# Design review: a minibinder against a glutaredoxin domain-containing protein

The target is a glutaredoxin domain-containing protein from Pseudomonadota.

Target sequence: MSTVTVLTSATCSYCVAAKSLLLKHRVDYQEVDLVKGGEQAQTLLAQSGQRTVPQIFIDEKPIGGFTELVQLLNNKEFDINQLPIL

Starting binder: NNHNHNLKGLVPMFRRVERLFLRSLRRVLRRHGLRASEREFRRLANRVLGDFVREVLIIERFEEVRGMSDRQIERMIDRFLERNVERIRRYLRQ

Predicted starting complex, target first:
Amino acid sequence: MSTVTVLTSATCSYCVAAKSLLLKHRVDYQEVDLVKGGEQAQTLLAQSGQRTVPQIFIDEKPIGGFTELVQLLNNKEFDINQLPIL
Amino acid sequence: NNHNHNLKGLVPMFRRVERLFLRSLRRVLRRHGLRASEREFRRLANRVLGDFVREVLIIERFEEVRGMSDRQIERMIDRFLERNVERIRRYLRQ
């Protein structure tokens, strides 16, 4: 079963939008905060090479931010059941 | 995929809402005599827009908002901001 992780920060409107979208689709995701997430957050930043939030990871692969999440979920060939569904 | 087609235009709609939100927030700050540097304004805007998305817009209403005019969206935003001026004051004091 795939894992979904979202790298976020406290004052981030697009992070709110991304999390809301995942919850609407009942996706079970792990949230890592830039500050409170410590070493895990630093590892995720290094993996993506990006400094912006949100960042979405599926099976530890960065797919991008809110825009890319929307594009993925809008893709008719994408089977959402590949993601962990609550 | 019963939910995939409901997401068409979501990104541009959110960017449109964000643009209108920033304009409305500047107007509300001016109306209430609240001052903010450009950096403070951007931080405030991110925080309050997040509140708006969480409390008012919620994901289920994105399709409804997509059909609204800019004026209709601005009225929704203005109502939220005016009801929350004290919250905005508190954020600015931080």
């Amino acid at each position: 079963m795939s894992t979904v992780t979202v790298l976020t920060s406290a004052t981030c409107s697009y992070c709110v939008a991304a999390k809301s979208l995942l919850l609407k689709h009942r996706v079970d995701y792990q949230e890592v905060d830039l500050v409170k997430g410590g070493e895990q957050a630093q590892t995720l930043l290094a993996q993506s090479g990006q400094r912006t939030v949100p960042q979405i990871f599926i099976d530890e692969k960065p797919i991008g931010g809110f825009t890319e999440l929307v594009q993925l979920l809008n893709n008719k060939e994408f089977d959402i059941n590949q993601l962990p569904i609550l | 995929n019963n939910h995939n087609h409901n997401l068409k235009g979501l990104v541009p709609m959110f960017r449109r809402v964000e643009r209108l939100f920033l304009r409305s927030l500047r107007r509300v700050l001016r109306r209430h005599g609240l001052r903010a540097s450009e950096r403070e304004f951007r931080r405030l805007a991110n925080r309050v827009l997040g509140d708006f998305v969480r409390e008012v817009l919620i994901i289920e209403r994105f399709e409804e908002v997509r059909g609204m005019s800019d004026r209709q969206i601005e009225r929704m935003i203005d109502r939220f901001l005016e009801r929350n001026v004290e919250r905005i004051r508190r954020y600015l004091r931080q």

All structures and binding effects described here are computed predictions, not measurements.

## Step 1: E18Q

Variant E18Q has lower predicted target affinity than the reference, meaning the best design so far, here the starting binder. E18, on binder helix 1, lies against target Y14 and hydrogen-bonds to it. Glutamine keeps the size but drops the charge, and the variant has no reliable bound pose. The carboxylate may be the better partner for the tyrosine hydroxyl. E18 stays.

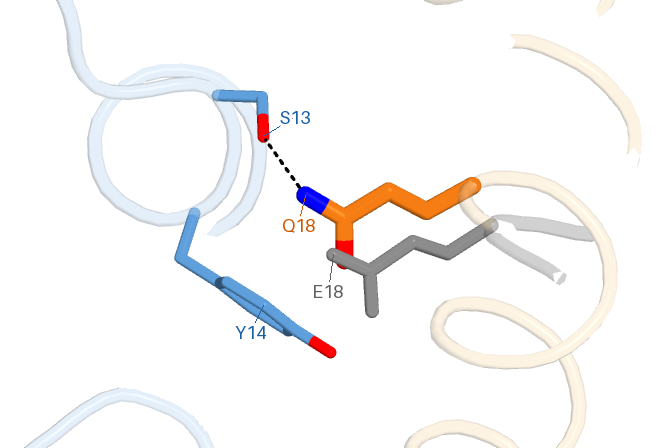
E18Q beside target S13 and Y14, with the old side chain in gray, the new one in orange and target residues in blue. Here and below, any dashes link polar atoms that lie close in one sampled model; the text goes by what most predictions agree on, which may be fewer bonds.

## Step 2: N1G/R15V/E18Q

Next to the reference, the N1G/R15V/E18Q variant is predicted to bind worse. In the reference, binder N1 hydrogen-bonds to the backbone of target F78, and binder R15 grazes target Y14 and T67. The variant cannot be placed with confidence. E18Q is unfavorable alone, so the effect of the other two swaps is unknown. None is kept.

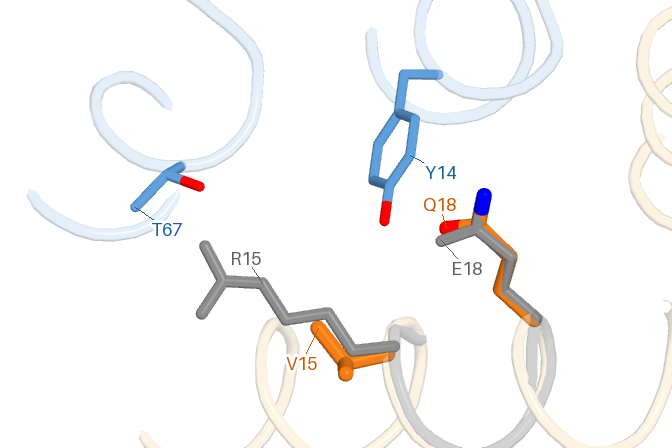
E18Q and R15V near target Y14 and T67, with the variant laid onto the reference pose.

## Step 3: L7A

The prediction is that L7A weakens binding. L7 sits in the binder's N-terminal loop and nestles among target L21, H25, L73 and N74. Alanine leaves the pose uncertain, probably because a methyl group cannot cover this partly hydrophobic patch. L7 stays.

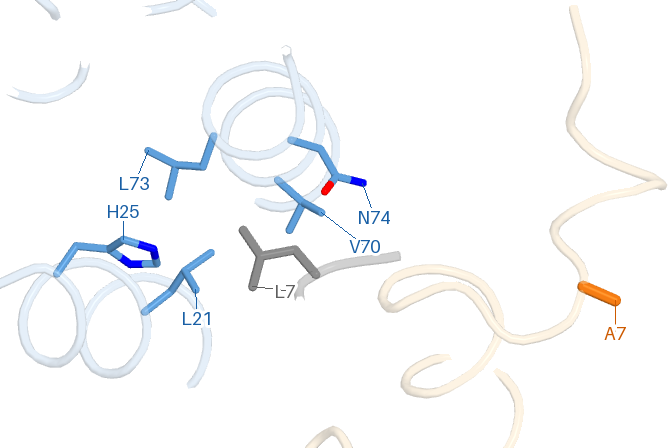
L7A laid onto the reference pose, among target L21, H25, V70, L73 and N74.

## Step 4: K8N

Variant K8N has far higher predicted affinity than the reference. Lysine at this loop position only brushes target N74, whereas the shorter asparagine hydrogen-bonds to it. Binder L7 gains a backbone hydrogen bond to the same N74 and contact with target V70. Binder I59 also reaches target A17, while binder N4 loses its packing against target N74. The paired hydrogen bonds plausibly seat the loop more firmly. K8N joins the reference.

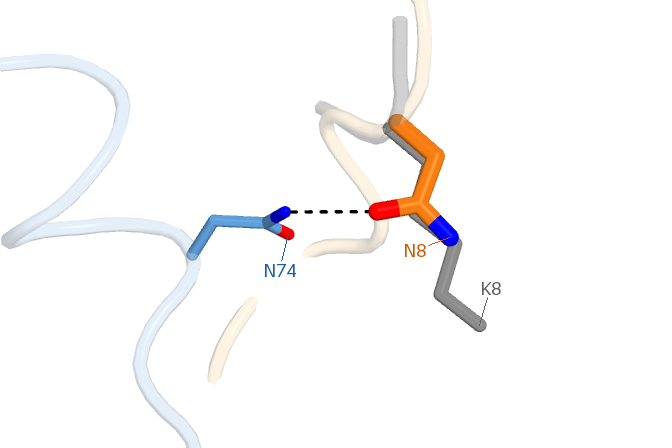
K8N beside target N74.

## Step 5: P12E/V17W/V53L

Next to the reference, the P12E/V17W/V53L variant is predicted to bind far worse. P12 and V17 on binder helix 1 have no lasting target contact, while V53 on helix 2 rests on target V16. No dependable pose emerges. Added bulk or the loss of proline could disturb the helices, but no single swap can be blamed, and all are dropped.

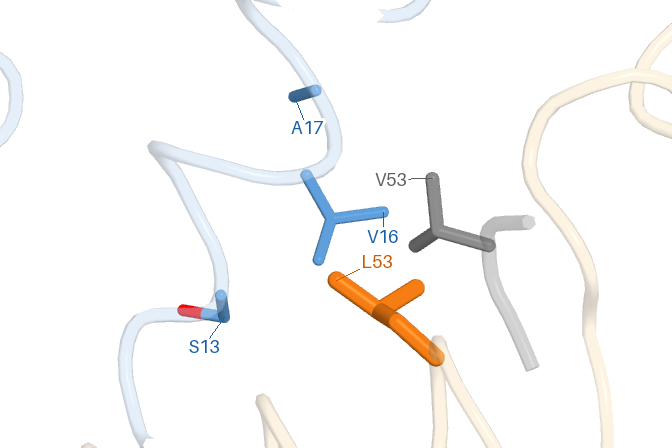
V53L near target S13, V16 and A17.

## Step 6: N46S

N46S is expected to weaken binding greatly. In this reference, N46 on binder helix 2 only skims target T11, C12 and S13. Serine hydrogen-bonds to the T11 backbone, and binder N4 gains a bond to the backbone of target L73. However, binder L7 loses target V70 and binder I59 loses target A17. The new bonds may come with a shift that costs hydrophobic packing. N46 stays.

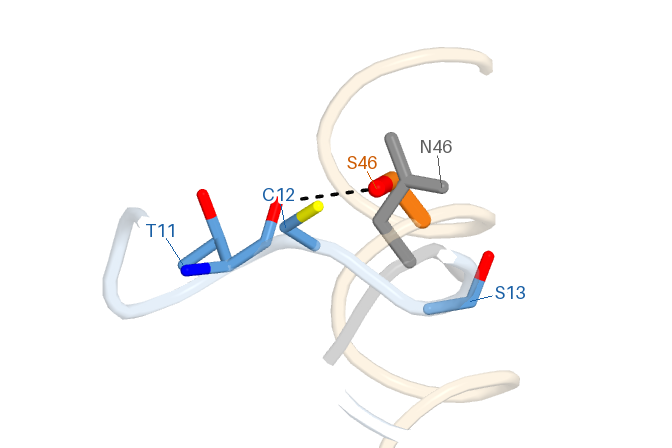
N46S beside target T11, C12 and S13.

## Step 7: L7F

Variant L7F has far lower predicted affinity than the reference. Binder L7 contacts target L21, H25, V70, L73 and N74, whereas phenylalanine yields no trustworthy pose. Together with L7A, this suggests that the site selects for size and shape, and that a rigid ring fits poorly despite being hydrophobic. Leucine is retained.

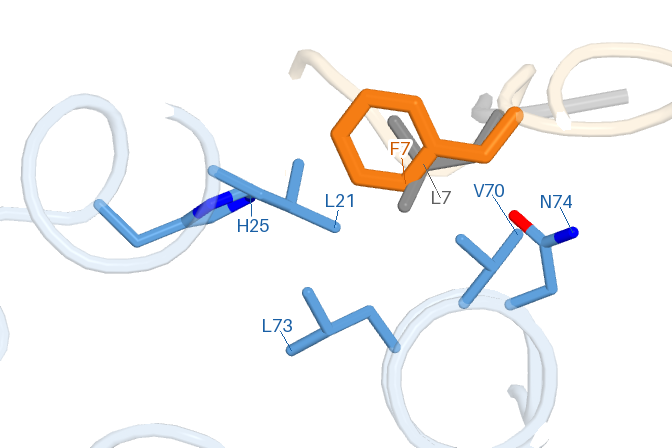
L7F among target L21, H25, V70, L73 and N74.

## Step 8: N4L

Next to the reference, the N4L variant is predicted to bind about equally well. N4 in the binder loop lightly touches target L73, N74, N75 and F78, and leucine holds no steady contact. Those glancing contacts appear to contribute little. The reference is unchanged.

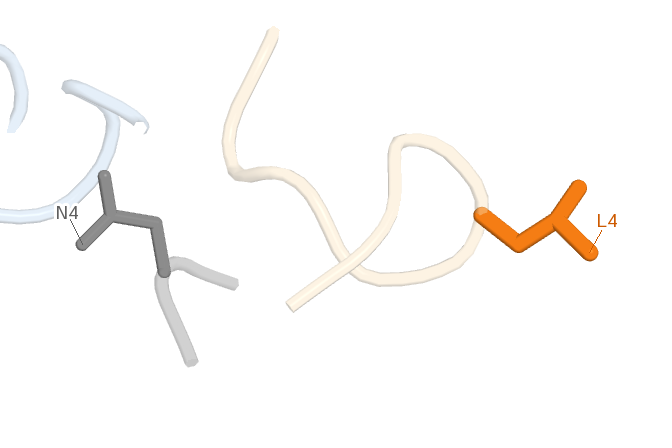
N4L with the old binder laid onto the new pose and no target residue close enough to draw.

## Step 9: L7E

The prediction is that L7E weakens binding sharply. Glutamate keeps the backbone hydrogen bond to target N74 and adds a salt bridge to target K24 and a hydrogen bond to target H25, but leucine's packing disappears. Binder I59 also trades target A17 for K24. Polar pairing apparently cannot replace the buried nonpolar surface, and the swap is dropped.

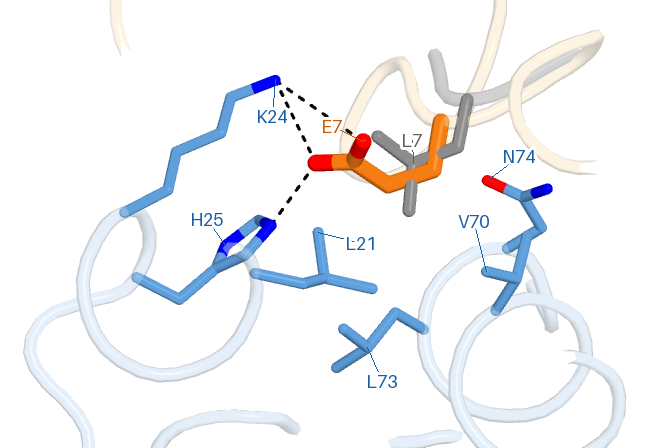
L7E among target L21, K24, H25, V70, L73 and N74.

## Step 10: L49F/L57R/Q72E

Variant L49F/L57R/Q72E has higher predicted affinity than the reference. On binder helix 2, F49 rests on target S13 as leucine does. Binder positions 57, in a loop, and 72, on helix 4, have no steady target contact before or after. Elsewhere, binder R15 gains a hydrogen bond to target T67, and binder L10 loses contact with target L21. These changes do not single out a cause. All three swaps join the reference.

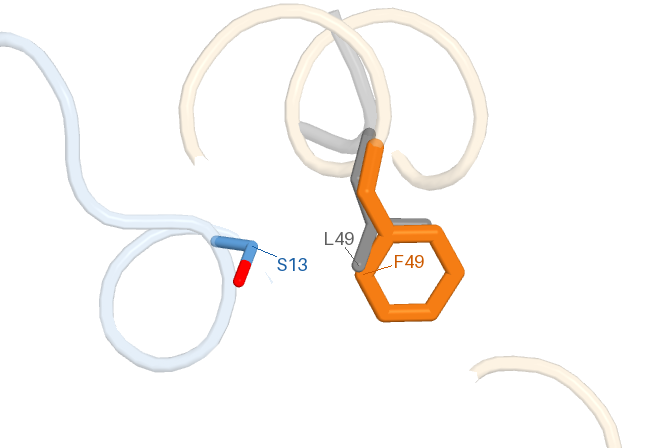
L49F beside target S13.

## Step 11: G67D

Next to the reference, the G67D variant is predicted to bind about as well. Neither glycine nor aspartate at this position on binder helix 3 engages the target. The bond from binder R15 to target T67 disappears without evident cost. The swap is not carried forward.

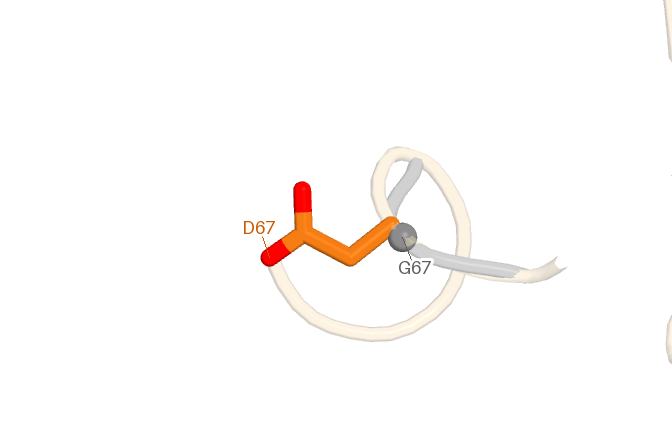
G67D, with no target residue near enough to draw.

## Step 12: I59N

I59N is expected to weaken binding severely. I59 on binder helix 3 covers target A17, S20 and L21, a largely nonpolar stretch of helix. Asparagine gives no reliable pose, perhaps because its amide would shed water there with little in return. I59 stays.

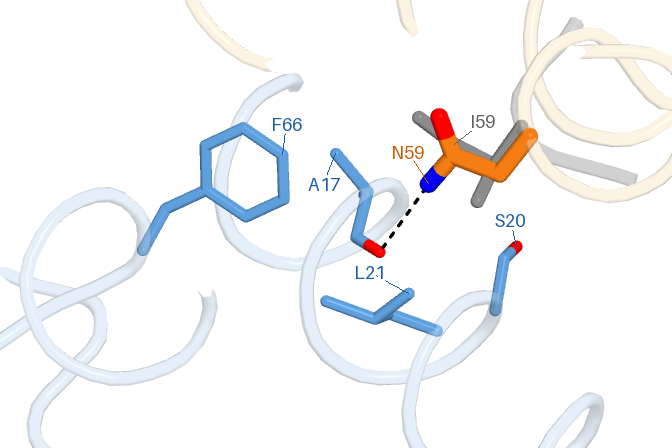
I59N near target A17, S20, L21 and F66.

## Step 13: R54K

Variant R54K has predicted affinity similar to the reference. On binder helix 2, either long, positive side chain just grazes target V16, so little changes locally. Binder R15 again loses its bond to target T67. The reference keeps R54.

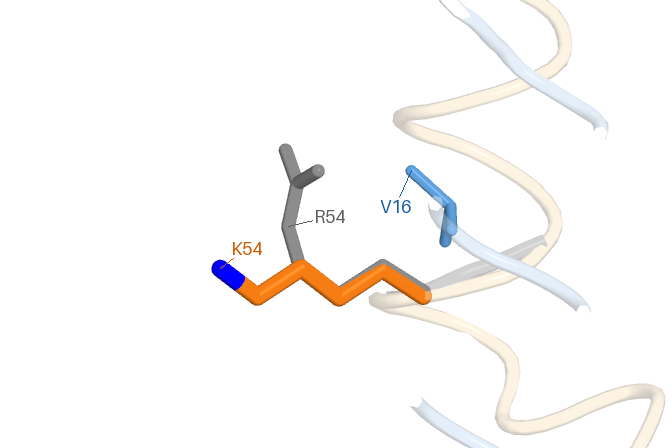
R54K beside target V16.

## Step 14: E40R/I59L/R93Q

Next to the reference, the E40R/I59L/R93Q variant is predicted to bind worse. Binder positions 40, on helix 2, and 93, on helix 4, make no lasting target contact in either form. Binder L59 keeps target A17 and S20 but exchanges L21 for F66. That makes I59L the likeliest cause, although this variant does not isolate it. All three are dropped.

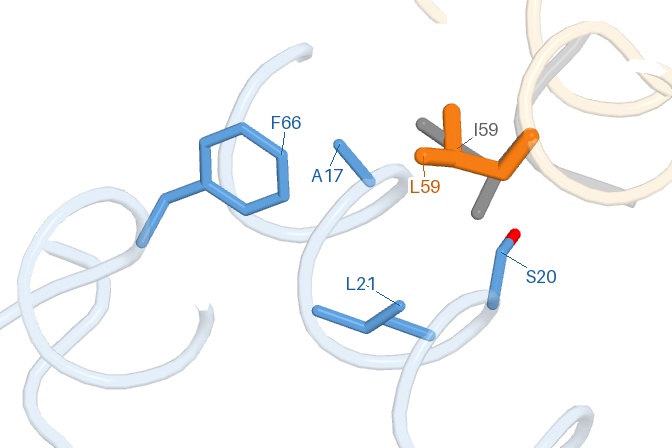
I59L in the triple variant, near target A17, S20, L21 and F66.

## Step 15: I59L

The prediction is that I59L alone weakens binding. Here leucine contacts target A17, L21 and F66 and gives up S20, so this swap could account for the previous result. The two side chains have the same size and similar hydrophobicity, which suggests that isoleucine's branching near the backbone fits this surface better. I59 stays.

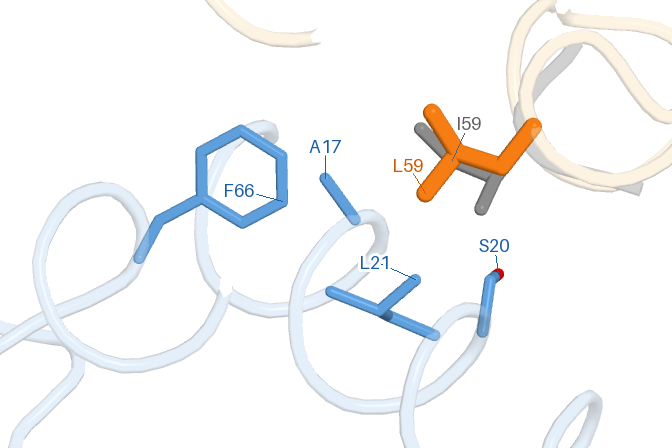
I59L alone, near target A17, S20, L21 and F66.

## Step 16: F49L

Variant F49L has about the same predicted affinity as the reference. Both residues lie against target S13. With leucine back, binder L10 regains target L21 and binder R15 loses its bond to target T67. The ring therefore seems dispensable. L57R and Q72E may matter more to the gain in step 10, though contacts do not explain how. The reference keeps F49.

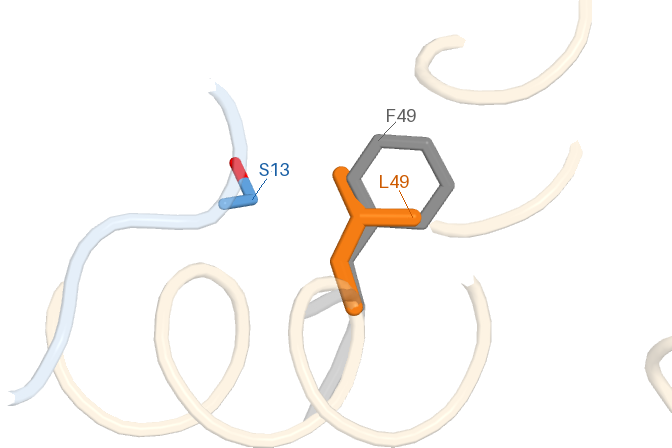
F49L beside target S13.

## Step 17: L7K/E18K/V53M

Next to the reference, the L7K/E18K/V53M variant is predicted to bind far worse. Binder K7 keeps none of leucine's contacts, and neighboring N8 loses its bond to target N74. Binder K18 hydrogen-bonds to target S13 in place of Y14, and binder M53 only brushes target V16 and A17. New packing by binder L10 on target L21 and binder N46 on target T11 evidently does not compensate. The losses echo earlier swaps at positions 7 and 18, but their shares cannot be separated. Nothing is kept.

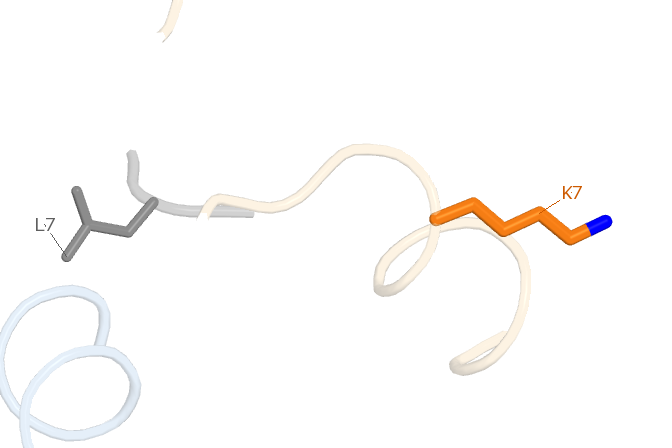
L7K with the old binder laid onto the new pose and no target residue within drawing range.

## Step 18: N6S

N6S is expected to leave binding essentially unchanged. Asparagine and serine at this binder loop position both make only marginal contact with target N74, so either small polar residue seems acceptable. N6 stays.

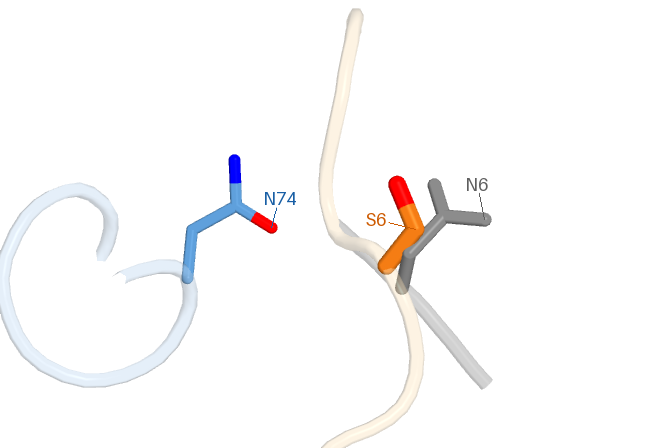
N6S near target N74.

## Step 19: N8Y/F14W/I59M

Variant N8Y/F14W/I59M has far lower predicted affinity than the reference. Binder Y8 lacks asparagine's hydrogen bond to target N74. On binder helix 1, W14 keeps phenylalanine's contacts with target Y14, A17 and F66 and adds V16. Binder M59 keeps target S20 and L21 but shifts from A17 to K24.

Binder R15 now hydrogen-bonds to target Y14 instead of T67, binder E18 loses its bond to that tyrosine, and binder L10 moves from target V70 to L21. The bulkier or longer side chains may displace helix 1, but no swap is isolated. The reference is unchanged.

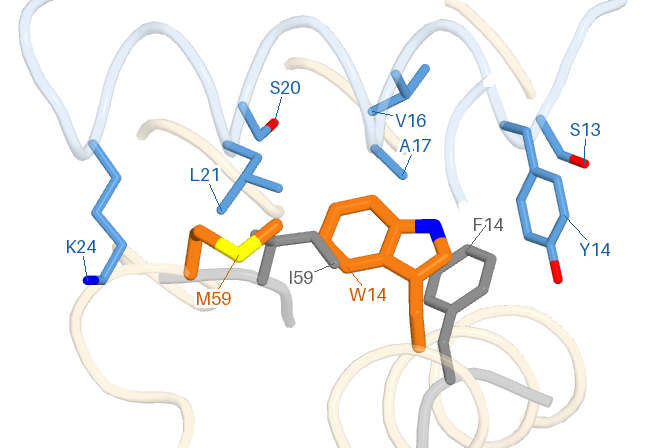
F14W and I59M near target S13, Y14, V16, A17, S20, L21 and K24.

## The resulting design: K8N/L49F/L57R/Q72E

The best design is the reference from step 10, which has a confidently modelled interface and is predicted to bind far better than the starting binder.

Final binder: NNHNHNLNGLVPMFRRVERLFLRSLRRVLRRHGLRASEREFRRLANRVFGDFVREVRIIERFEEVRGMSDREIERMIDRFLERNVERIRRYLRQ

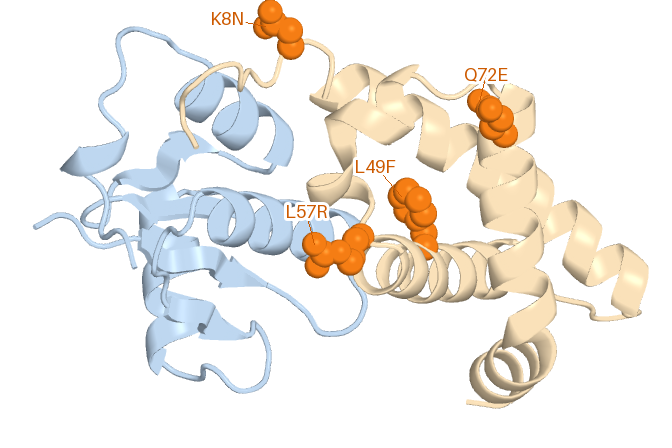
The whole final complex, with the target in pale blue, the binder in pale orange and side chains that differ from the start as orange spheres.

## What the predictions favor

In the binder's N-terminal loop, the predictions favor leucine at position 7 against target H25, V70, L73 and N74, and asparagine at 8 to hydrogen-bond to N74. They prefer isoleucine at binder position 59 over target A17, S20 and L21, glutamate at 18 against target Y14, and asparagine at 46, which in the final design hydrogen-bonds to target T11 and S13.

Binder L10, V11 and F14 add nonpolar packing across target Y14, A17, F66, T67 and V70, while binder R47 and V53 rest on target T11 and V16, respectively. None of these is swapped alone, so their requirements remain open. Binder positions 4, 6, 49, 54 and 67 tolerate the swaps tried, and the bond from binder R15 to target T67 appears optional.

The predictions argue against small, aromatic or charged residues at binder position 7, asparagine or even leucine at 59, glutamine at 18 and serine at 46. They also disfavor new hydrogen bonds or salt bridges that come at the cost of packing by binder L7 and I59.